# Designing a minibinder against ribosomal RNA small subunit methyltransferase H

Target sequence: MKEGPISSSSNFNHIPVMGKEIIRSLKELPSELTKKGLIIDATIGGGGHSAQILENFPGIKIIGLDQDPMAIKAASKKLIKFGTRIEIISTNFADFSHHEQAICVLADLGVSSHQLDEPSRGFSFRLNGPIDMRMNPKEGSSAAELIETLSEQNLADLIYELGEEKRSRRIARKIKNDLAENGPYSGTQDLSYAIAGCFPPKQRYGRIHPSTRTFQALRIAVNNELGSLESLLLKAPNWLLENGLFMVMSFHSLEDRRVKSSFKTDNRLKVLSKKPIRASPEEIELNPRSKSAKLRISAKKFLT

Starting binder sequence: MNKELLIKKLEELEKLIKKGASEEELLEFYRKATKELKEKGSEEQKEIFQDFFDQELEFGFFDLENIKNYLSQ

Computed backbone of the complex, before any changes:
Amino acid sequence: MKEGPISSSSNFNHIPVMGKEIIRSLKELPSELTKKGLIIDATIGGGGHSAQILENFPGIKIIGLDQDPMAIKAASKKLIKFGTRIEIISTNFADFSHHEQAICVLADLGVSSHQLDEPSRGFSFRLNGPIDMRMNPKEGSSAAELIETLSEQNLADLIYELGEEKRSRRIARKIKNDLAENGPYSGTQDLSYAIAGCFPPKQRYGRIHPSTRTFQALRIAVNNELGSLESLLLKAPNWLLENGLFMVMSFHSLEDRRVKSSFKTDNRLKVLSKKPIRASPEEIELNPRSKSAKLRISAKKFLT
Amino acid sequence: MNKELLIKKLEELEKLIKKGASEEELLEFYRKATKELKEKGSEEQKEIFQDFFDQELEFGFFDLENIKNYLSQ
Repeated sequence: MKEGPISSSSNFNHIPVMGKEIIRSLKELPSELTKKGLIIDATIGGGGHSAQILENFPGIKIIGLDQDPMAIKAASKKLIKFGTRIEIISTNFADFSHHEQAICVLADLGVSSHQLDEPSRGFSFRLNGPIDMRMNPKEGSSAAELIETLSEQNLADLIYELGEEKRSRRIARKIKNDLAENGPYSGTQDLSYAIAGCFPPKQRYGRIHPSTRTFQALRIAVNNELGSLESLLLKAPNWLLENGLFMVMSFHSLEDRRVKSSFKTDNRLKVLSKKPIRASPEEIELNPRSKSAKLRISAKKFLT
Repeated sequence: MNKELLIKKLEELEKLIKKGASEEELLEFYRKATKELKEKGSEEQKEIFQDFFDQELEFGFFDLENIKNYLSQ
């Protein structure tokens, strides 16, 4: 077994980020809604949030969505004890449609722990692996294919816009030159090393790894994460009953900015908090992955 | 700021990484170290430790000498 305590299996179950805050918000709904309500978990992942909800609300049923076969397998195992109260659908949430029925739509936009812990998926370079980054590995182009097929200019634009990386032109040039001279990178660590080399020596070390923003950009592009998010933000309010909650947890500024803007400008929604809810220092001390989380909650407008 | 406790925890983390500690062992150390930094150090030292731990956890990147150079600024 090459996987550590955090894996794509039930060995290391994803600890649901800000689970207490999600449960608290659901408990504030009228009890008649939570006695027999439907929740759409747009990002079922390993099933952590859904398990916690199903345990706390015996009358709730959940439709869970994920495009990642590993996530679906893990969630199916974790949630099997809940029987017919859970239905898991293999889909990108951007492609999902539902009628007005849900008391809550939940989206946790982070990369799941099983994606990070599996080197063959290429989401992290903690363990070297293929440069893949696909949330659904059966469809679309890998990150390796993306850096090979994009022009230097389009790759630079991608890194700048999706990673907010000011060294985007230098990084894109380095990548394209390496590919032309040496062929494909052998793995995520070699790519990370090449990116770090684009920084002056005194700037290669700091509180943010030099490759972080470029890897984020590639991941967002490979999975069309921002386009998928925009589709969800447009469609999910139609799935909610009056006073139903739309809860979105984001993990970087590009996500948060879109969620904030959508909640503020969408005439179907009432913003419940102007500031995002963040993980407590106590939670961050137990789970470092919760540090960047921002939870925003809105409600389907009460028609009066 | 008093950097002695922070540097000590980073040195202990390096030893664990070099021994090939499992992710569970690293997370256990993380929880103990953040508690000690909160209680005996400062909130800023705890946050700095958390940032460098996250670099190891997410990227497998930990270079103690360069971290010490960053902290000496």

All structures and outcomes here come from computation, and none has been measured in an experiment.

## Trial 1: F59Y

Problem: The starting design is the first incumbent, the best design so far. What does F59Y do in its helix 3?

Solution: Predicted binding is about the same, so the incumbent stays. Both rings rest against target Thr212. The added hydroxyl hydrogen-bonds to target Gln216, while binder Tyr30 loses its packing with target Ile284.

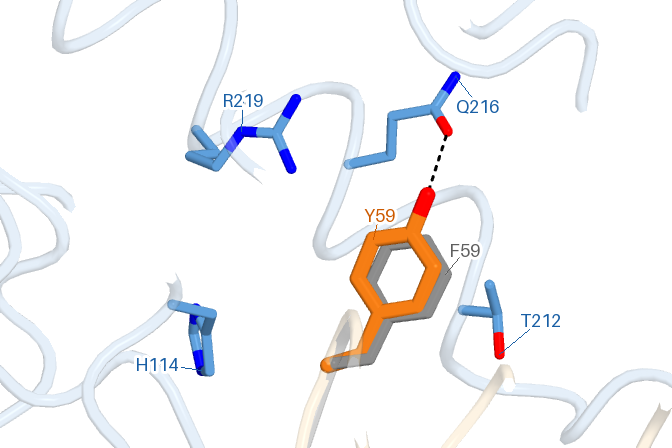
F59Y, with the old side chain gray, the new one orange, and target residues including Thr212 and Gln216 blue. Only one of the repeated predictions is pictured each time, with dashes for its possible hydrogen bonds; the text counts only contacts that most of the models share.

## Trial 2: L57W

Problem: How does L57W in helix 3 fare?

Solution: The variant is a comparable predicted binder and is not kept. Leucine touches target Pro288 and Arg289; tryptophan keeps Pro288 and trades Arg289 for Phe12, possibly an even exchange.

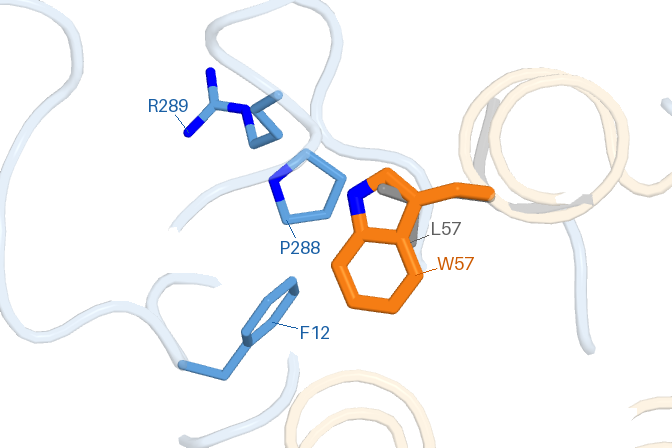
L57W beside target Phe12, Pro288 and Arg289.

## Trial 3: R31Q/E58N

Problem: What follows from R31Q/E58N, in helices 2 and 3?

Solution: The pair makes a better predicted binder, which becomes the incumbent. Binder Gln31, like arginine, hydrogen-bonds to the backbone of target Leu286. Binder Glu58 only grazes target Phe125, whereas Asn58 lies against target Phe251 and Arg289 and hydrogen-bonds to the Arg289 backbone and Ser292. The backbone of binder Leu57 also gains a bond to target Arg289. Neither substitution is tested alone, so neither can take the credit.

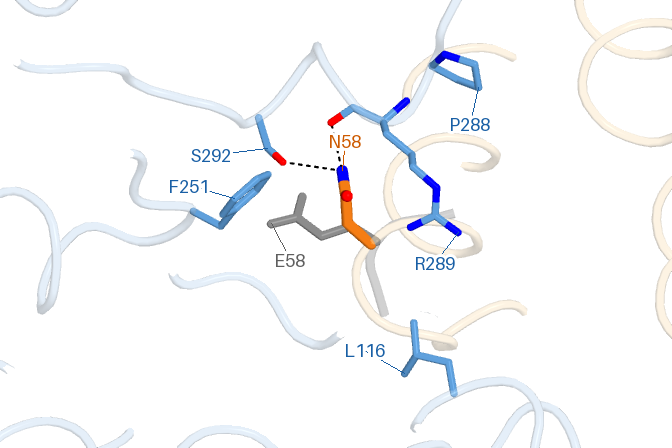
E58N among target Phe251, Arg289 and Ser292.

## Trial 4: Y70K

Problem: What is the effect of Y70K in helix 4?

Solution: This is a poorer predicted binder, so tyrosine stays. Tyrosine lies along target Tyr205, Gly206 and Arg207, hydrogen-bonding to the last. Lysine hardly reaches this loop and the binder shifts position, suggesting that the broad ring serves as an anchor.

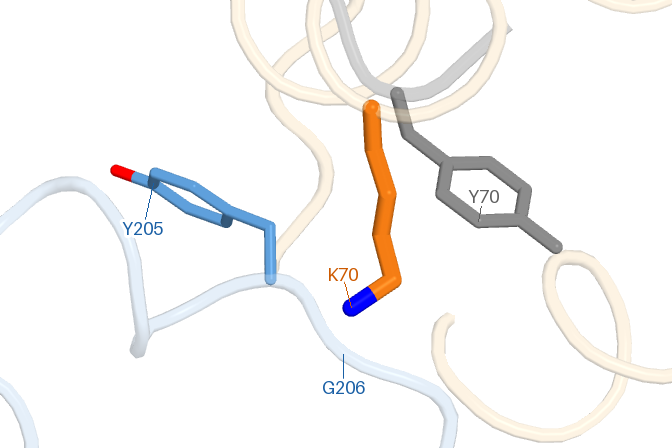
Y70K near target Tyr205 and Gly206.

## Trial 5: N66T

Problem: How does the design respond to N66T in helix 4?

Solution: Threonine gives a poorer predicted binder and is dropped. Asparagine touches target Tyr205 and His209, but threonine keeps only Tyr205. Its shorter, branched side chain may be unable to span both.

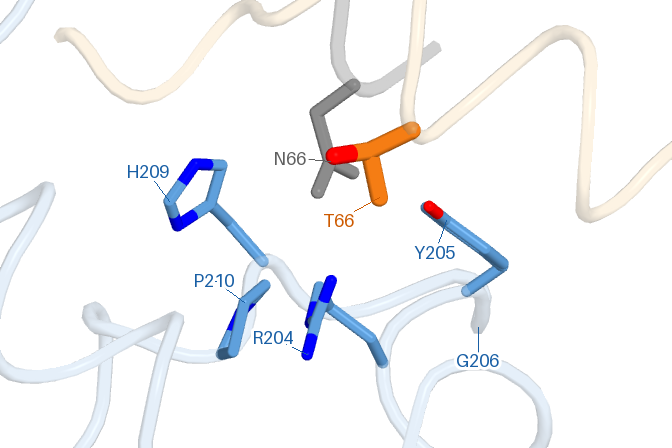
N66T beside target Tyr205 and His209.

## Trial 6: N66H

Problem: What about N66H at the same position?

Solution: The result is an equivalent predicted binder, and asparagine remains. Histidine touches both target Tyr205 and His209, supporting the idea that this span matters. Its hydrogen bonds to the target backbone at Arg204 and Gly206 bring no evident advantage.

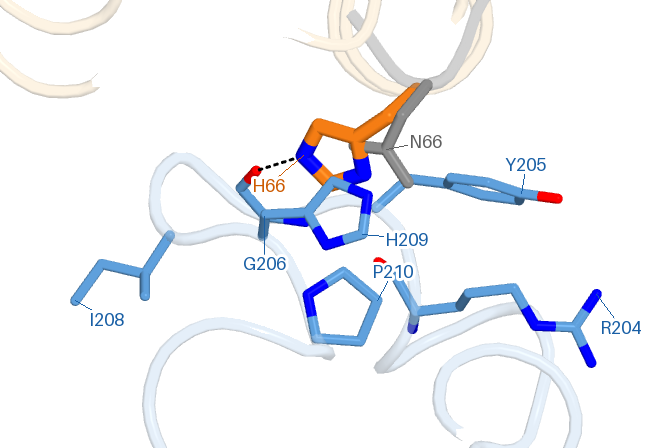
N66H with target Arg204, Tyr205, Gly206 and His209.

## Trial 7: E23I

Problem: What does E23I do in helix 2?

Solution: Predicted binding hardly changes, and the incumbent stands. Glutamate meets target Asn13 and His14 and forms a salt bridge with Arg289; isoleucine touches target Asp117 instead. New contacts from binder Ala21 and Leu26 to target Arg126 may offset the losses.

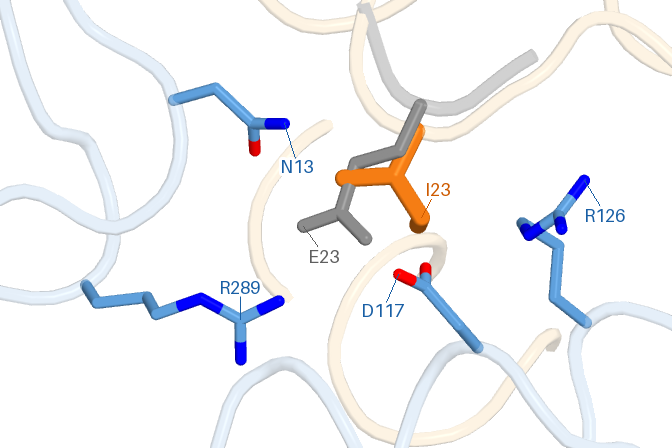
E23I with target Asn13, Asp117, Arg126 and Arg289.

## Trial 8: E56D

Problem: E56D shortens an acidic side chain in helix 3. What results?

Solution: A better predicted binder emerges and becomes the incumbent. Both acids form a salt bridge with target Arg126, but binder Ile17 now also touches target Arg126 and Leu127. The shorter side chain may let this loop sit closer to the binder.

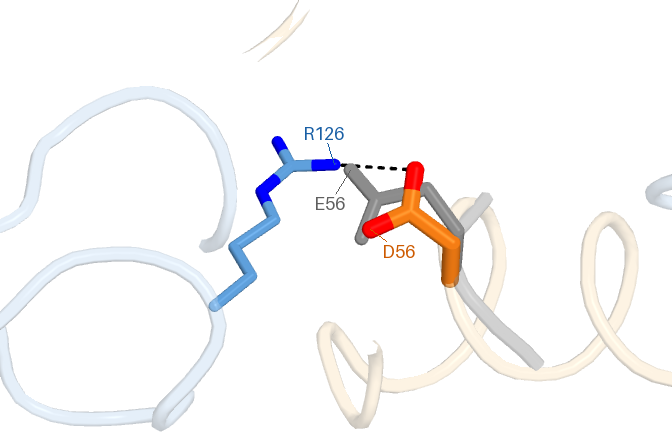
E56D beside target Arg126.

## Trial 9: D56Q

Problem: D56Q puts an amide at that position. What results?

Solution: The variant is a poorer predicted binder, so aspartate is retained. Neutral glutamine loses the salt bridge and merely brushes target Arg126. Since both acids pair with this arginine, negative charge probably matters here.

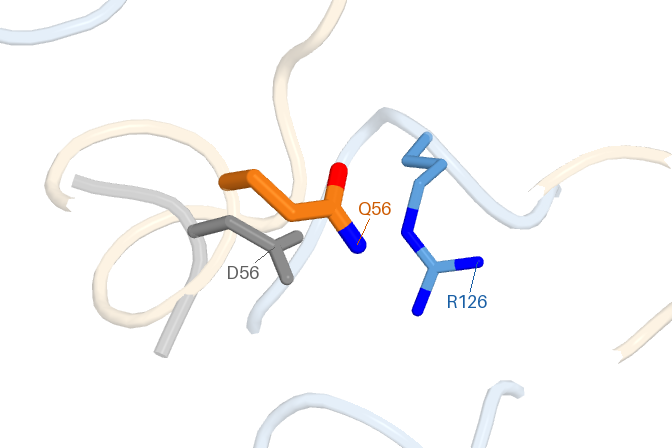
D56Q beside target Arg126.

## Trial 10: Y30L

Problem: How does Y30L in helix 2 fare?

Solution: Leucine makes a poorer predicted binder and is discarded. Tyrosine covers target Ile284, Glu285 and Pro288 and hydrogen-bonds to the Ile284 backbone; leucine reaches only Pro288. Binder Lys38 and Lys46 also lose their salt bridges to target Glu285, so the tyrosine may hold this whole patch in place.

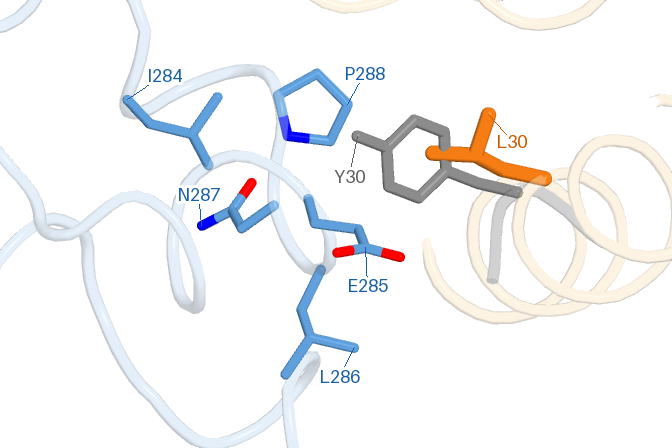
Y30L with target Ile284, Glu285 and Pro288.

## Trial 11: D54S

Problem: What is the effect of D54S in helix 3?

Solution: This is a better predicted binder and the new incumbent. Aspartate touches target Lys291 and hydrogen-bonds to Ser292. Serine keeps Lys291 but nestles against target Pro288 and bonds to its backbone instead. A small hydroxyl can donate to a backbone carbonyl, as a carboxylate cannot, which may explain the gain.

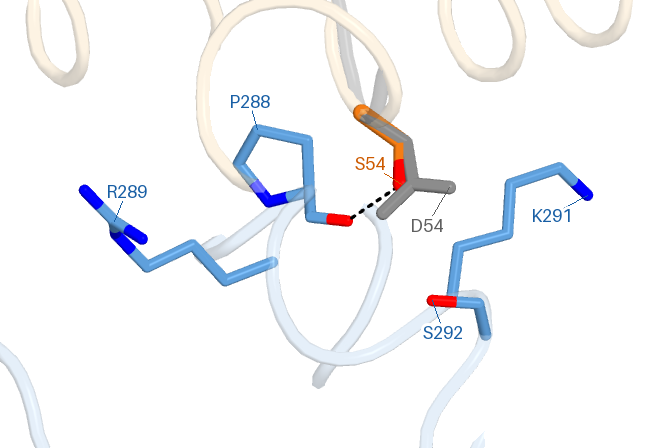
D54S among target Pro288, Lys291 and Ser292.

## Trial 12: L57F

Problem: What does L57F do in helix 3?

Solution: It yields a poorer predicted binder, and leucine stays. Phenylalanine still touches target Pro288 and Arg289, but binder residues 54, 57 and 58 lose their hydrogen bonds to that pair. The ring may disturb a close fit. Those bonds are absent from the starting design, which could explain its tolerance of tryptophan.

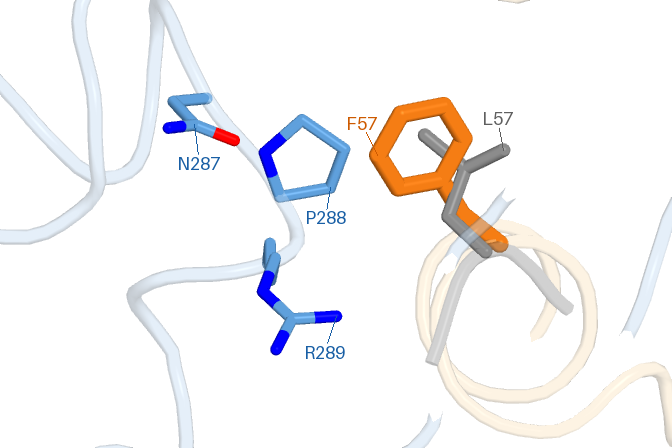
L57F beside target Asn287, Pro288 and Arg289.

## Trial 13: Q31I

Problem: How does the design respond to Q31I in helix 2?

Solution: The variant is a far poorer predicted binder, so glutamine remains. Isoleucine still touches target Leu286 but cannot hydrogen-bond to its backbone as glutamine and arginine do. That loss probably contributes, along with lost contacts elsewhere, such as binder Ile48 with target Arg207.

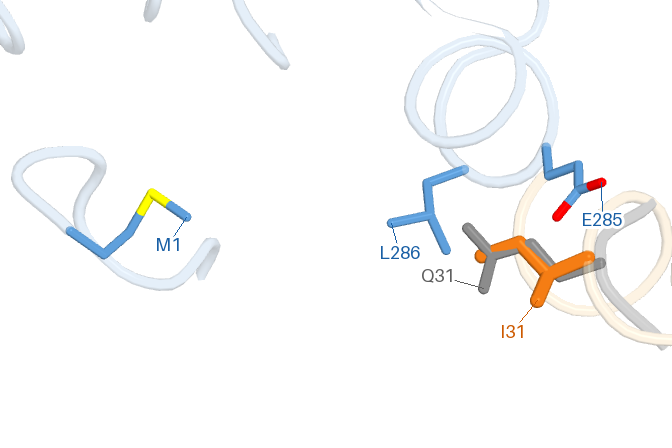
Q31I near target Glu285 and Leu286.

## Trial 14: F53M

Problem: What follows from F53M in helix 3?

Solution: Methionine produces a better predicted binder, which takes over as incumbent. Both side chains lean on target Pro288, and binder Leu27 gains contact with target His14. Flexible methionine may fit more easily, though the contacts do not settle the reason.

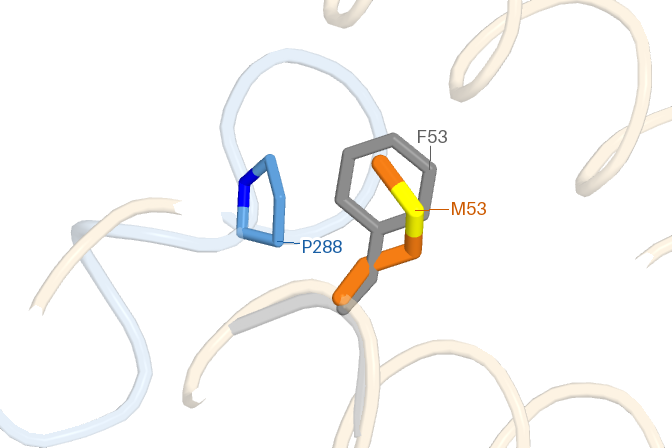
F53M beside target Pro288.

## Trial 15: T34V

Problem: What does T34V do in helix 2?

Solution: It gives a similar predicted binder and is not carried forward. Valine sits against target Glu285, which threonine only skims, but nonpolar contact with a charged residue may offer little.

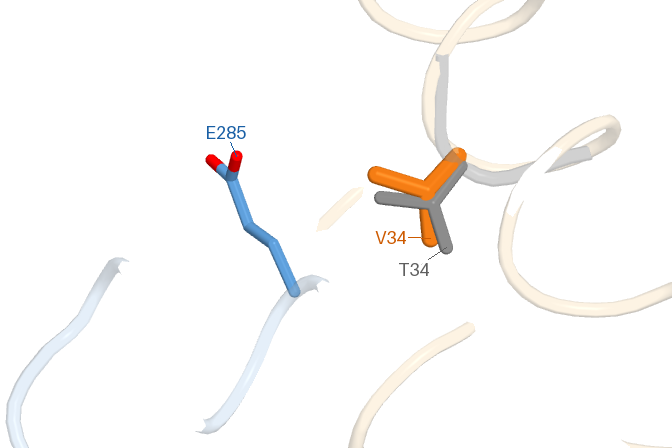
T34V beside target Glu285.

## Trial 16: N58L

Problem: How does N58L in helix 3 fare?

Solution: Predicted binding stays level, and the incumbent holds. Leucine keeps contact with target Phe251 and Arg289 but lacks asparagine's hydrogen bonds to Arg289 and Ser292. Filling this space may matter more than bonding within it.

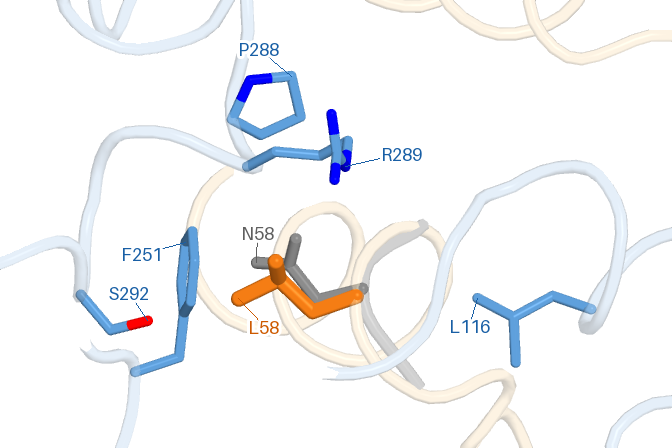
N58L among target Phe251, Arg289 and Ser292.

## Trial 17: N58T

Problem: What about N58T at the same position?

Solution: This is neither a better nor a poorer predicted binder, so asparagine stays. Threonine also touches target Phe251 and Arg289 without those hydrogen bonds, again suggesting that they are dispensable.

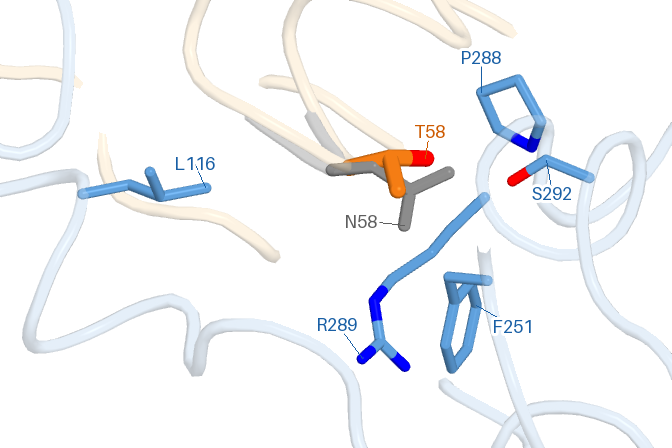
N58T among target Phe251, Arg289 and Ser292.

## The final design: R31Q/F53M/D54S/E56D/E58N

The overall best is the incumbent from trial 14, a far better predicted binder than the starting design, with a confidently modelled interface.

Final binder sequence: MNKELLIKKLEELEKLIKKGASEEELLEFYQKATKELKEKGSEEQKEIFQDFMSQDLNFGFFDLENIKNYLSQ

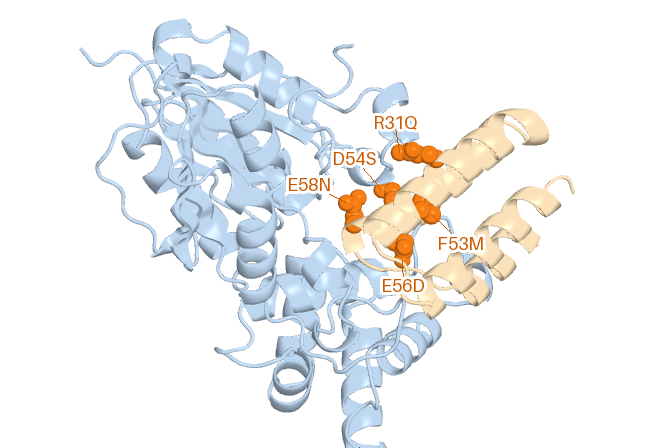
The final complex, with the target pale blue, the binder pale orange, and side chains that differ from the start as orange spheres.

Along the target stretch from Ile284 to Ser292, the predictions favor close packing around Pro288 combined with hydrogen bonds to the backbone. On the binder, that means tyrosine at 30, a long hydrogen-bond donor such as glutamine at 31, methionine at 53, a small hydroxyl at 54 and leucine at 57. Position 58 accepts asparagine, leucine or threonine, all of which reach target Phe251 and Arg289.

At the target's loops, the predictions favor a short acid at binder position 56 facing target Arg126, tyrosine at 70 along target Tyr205 to Arg207, and asparagine or histidine at 66 spanning target Tyr205 and His209.

The binder substitutions predicted to weaken binding, and so worth avoiding, are leucine at 30, a neutral amide at 56, phenylalanine at 57, threonine at 66, lysine at 70 and, above all, isoleucine at 31.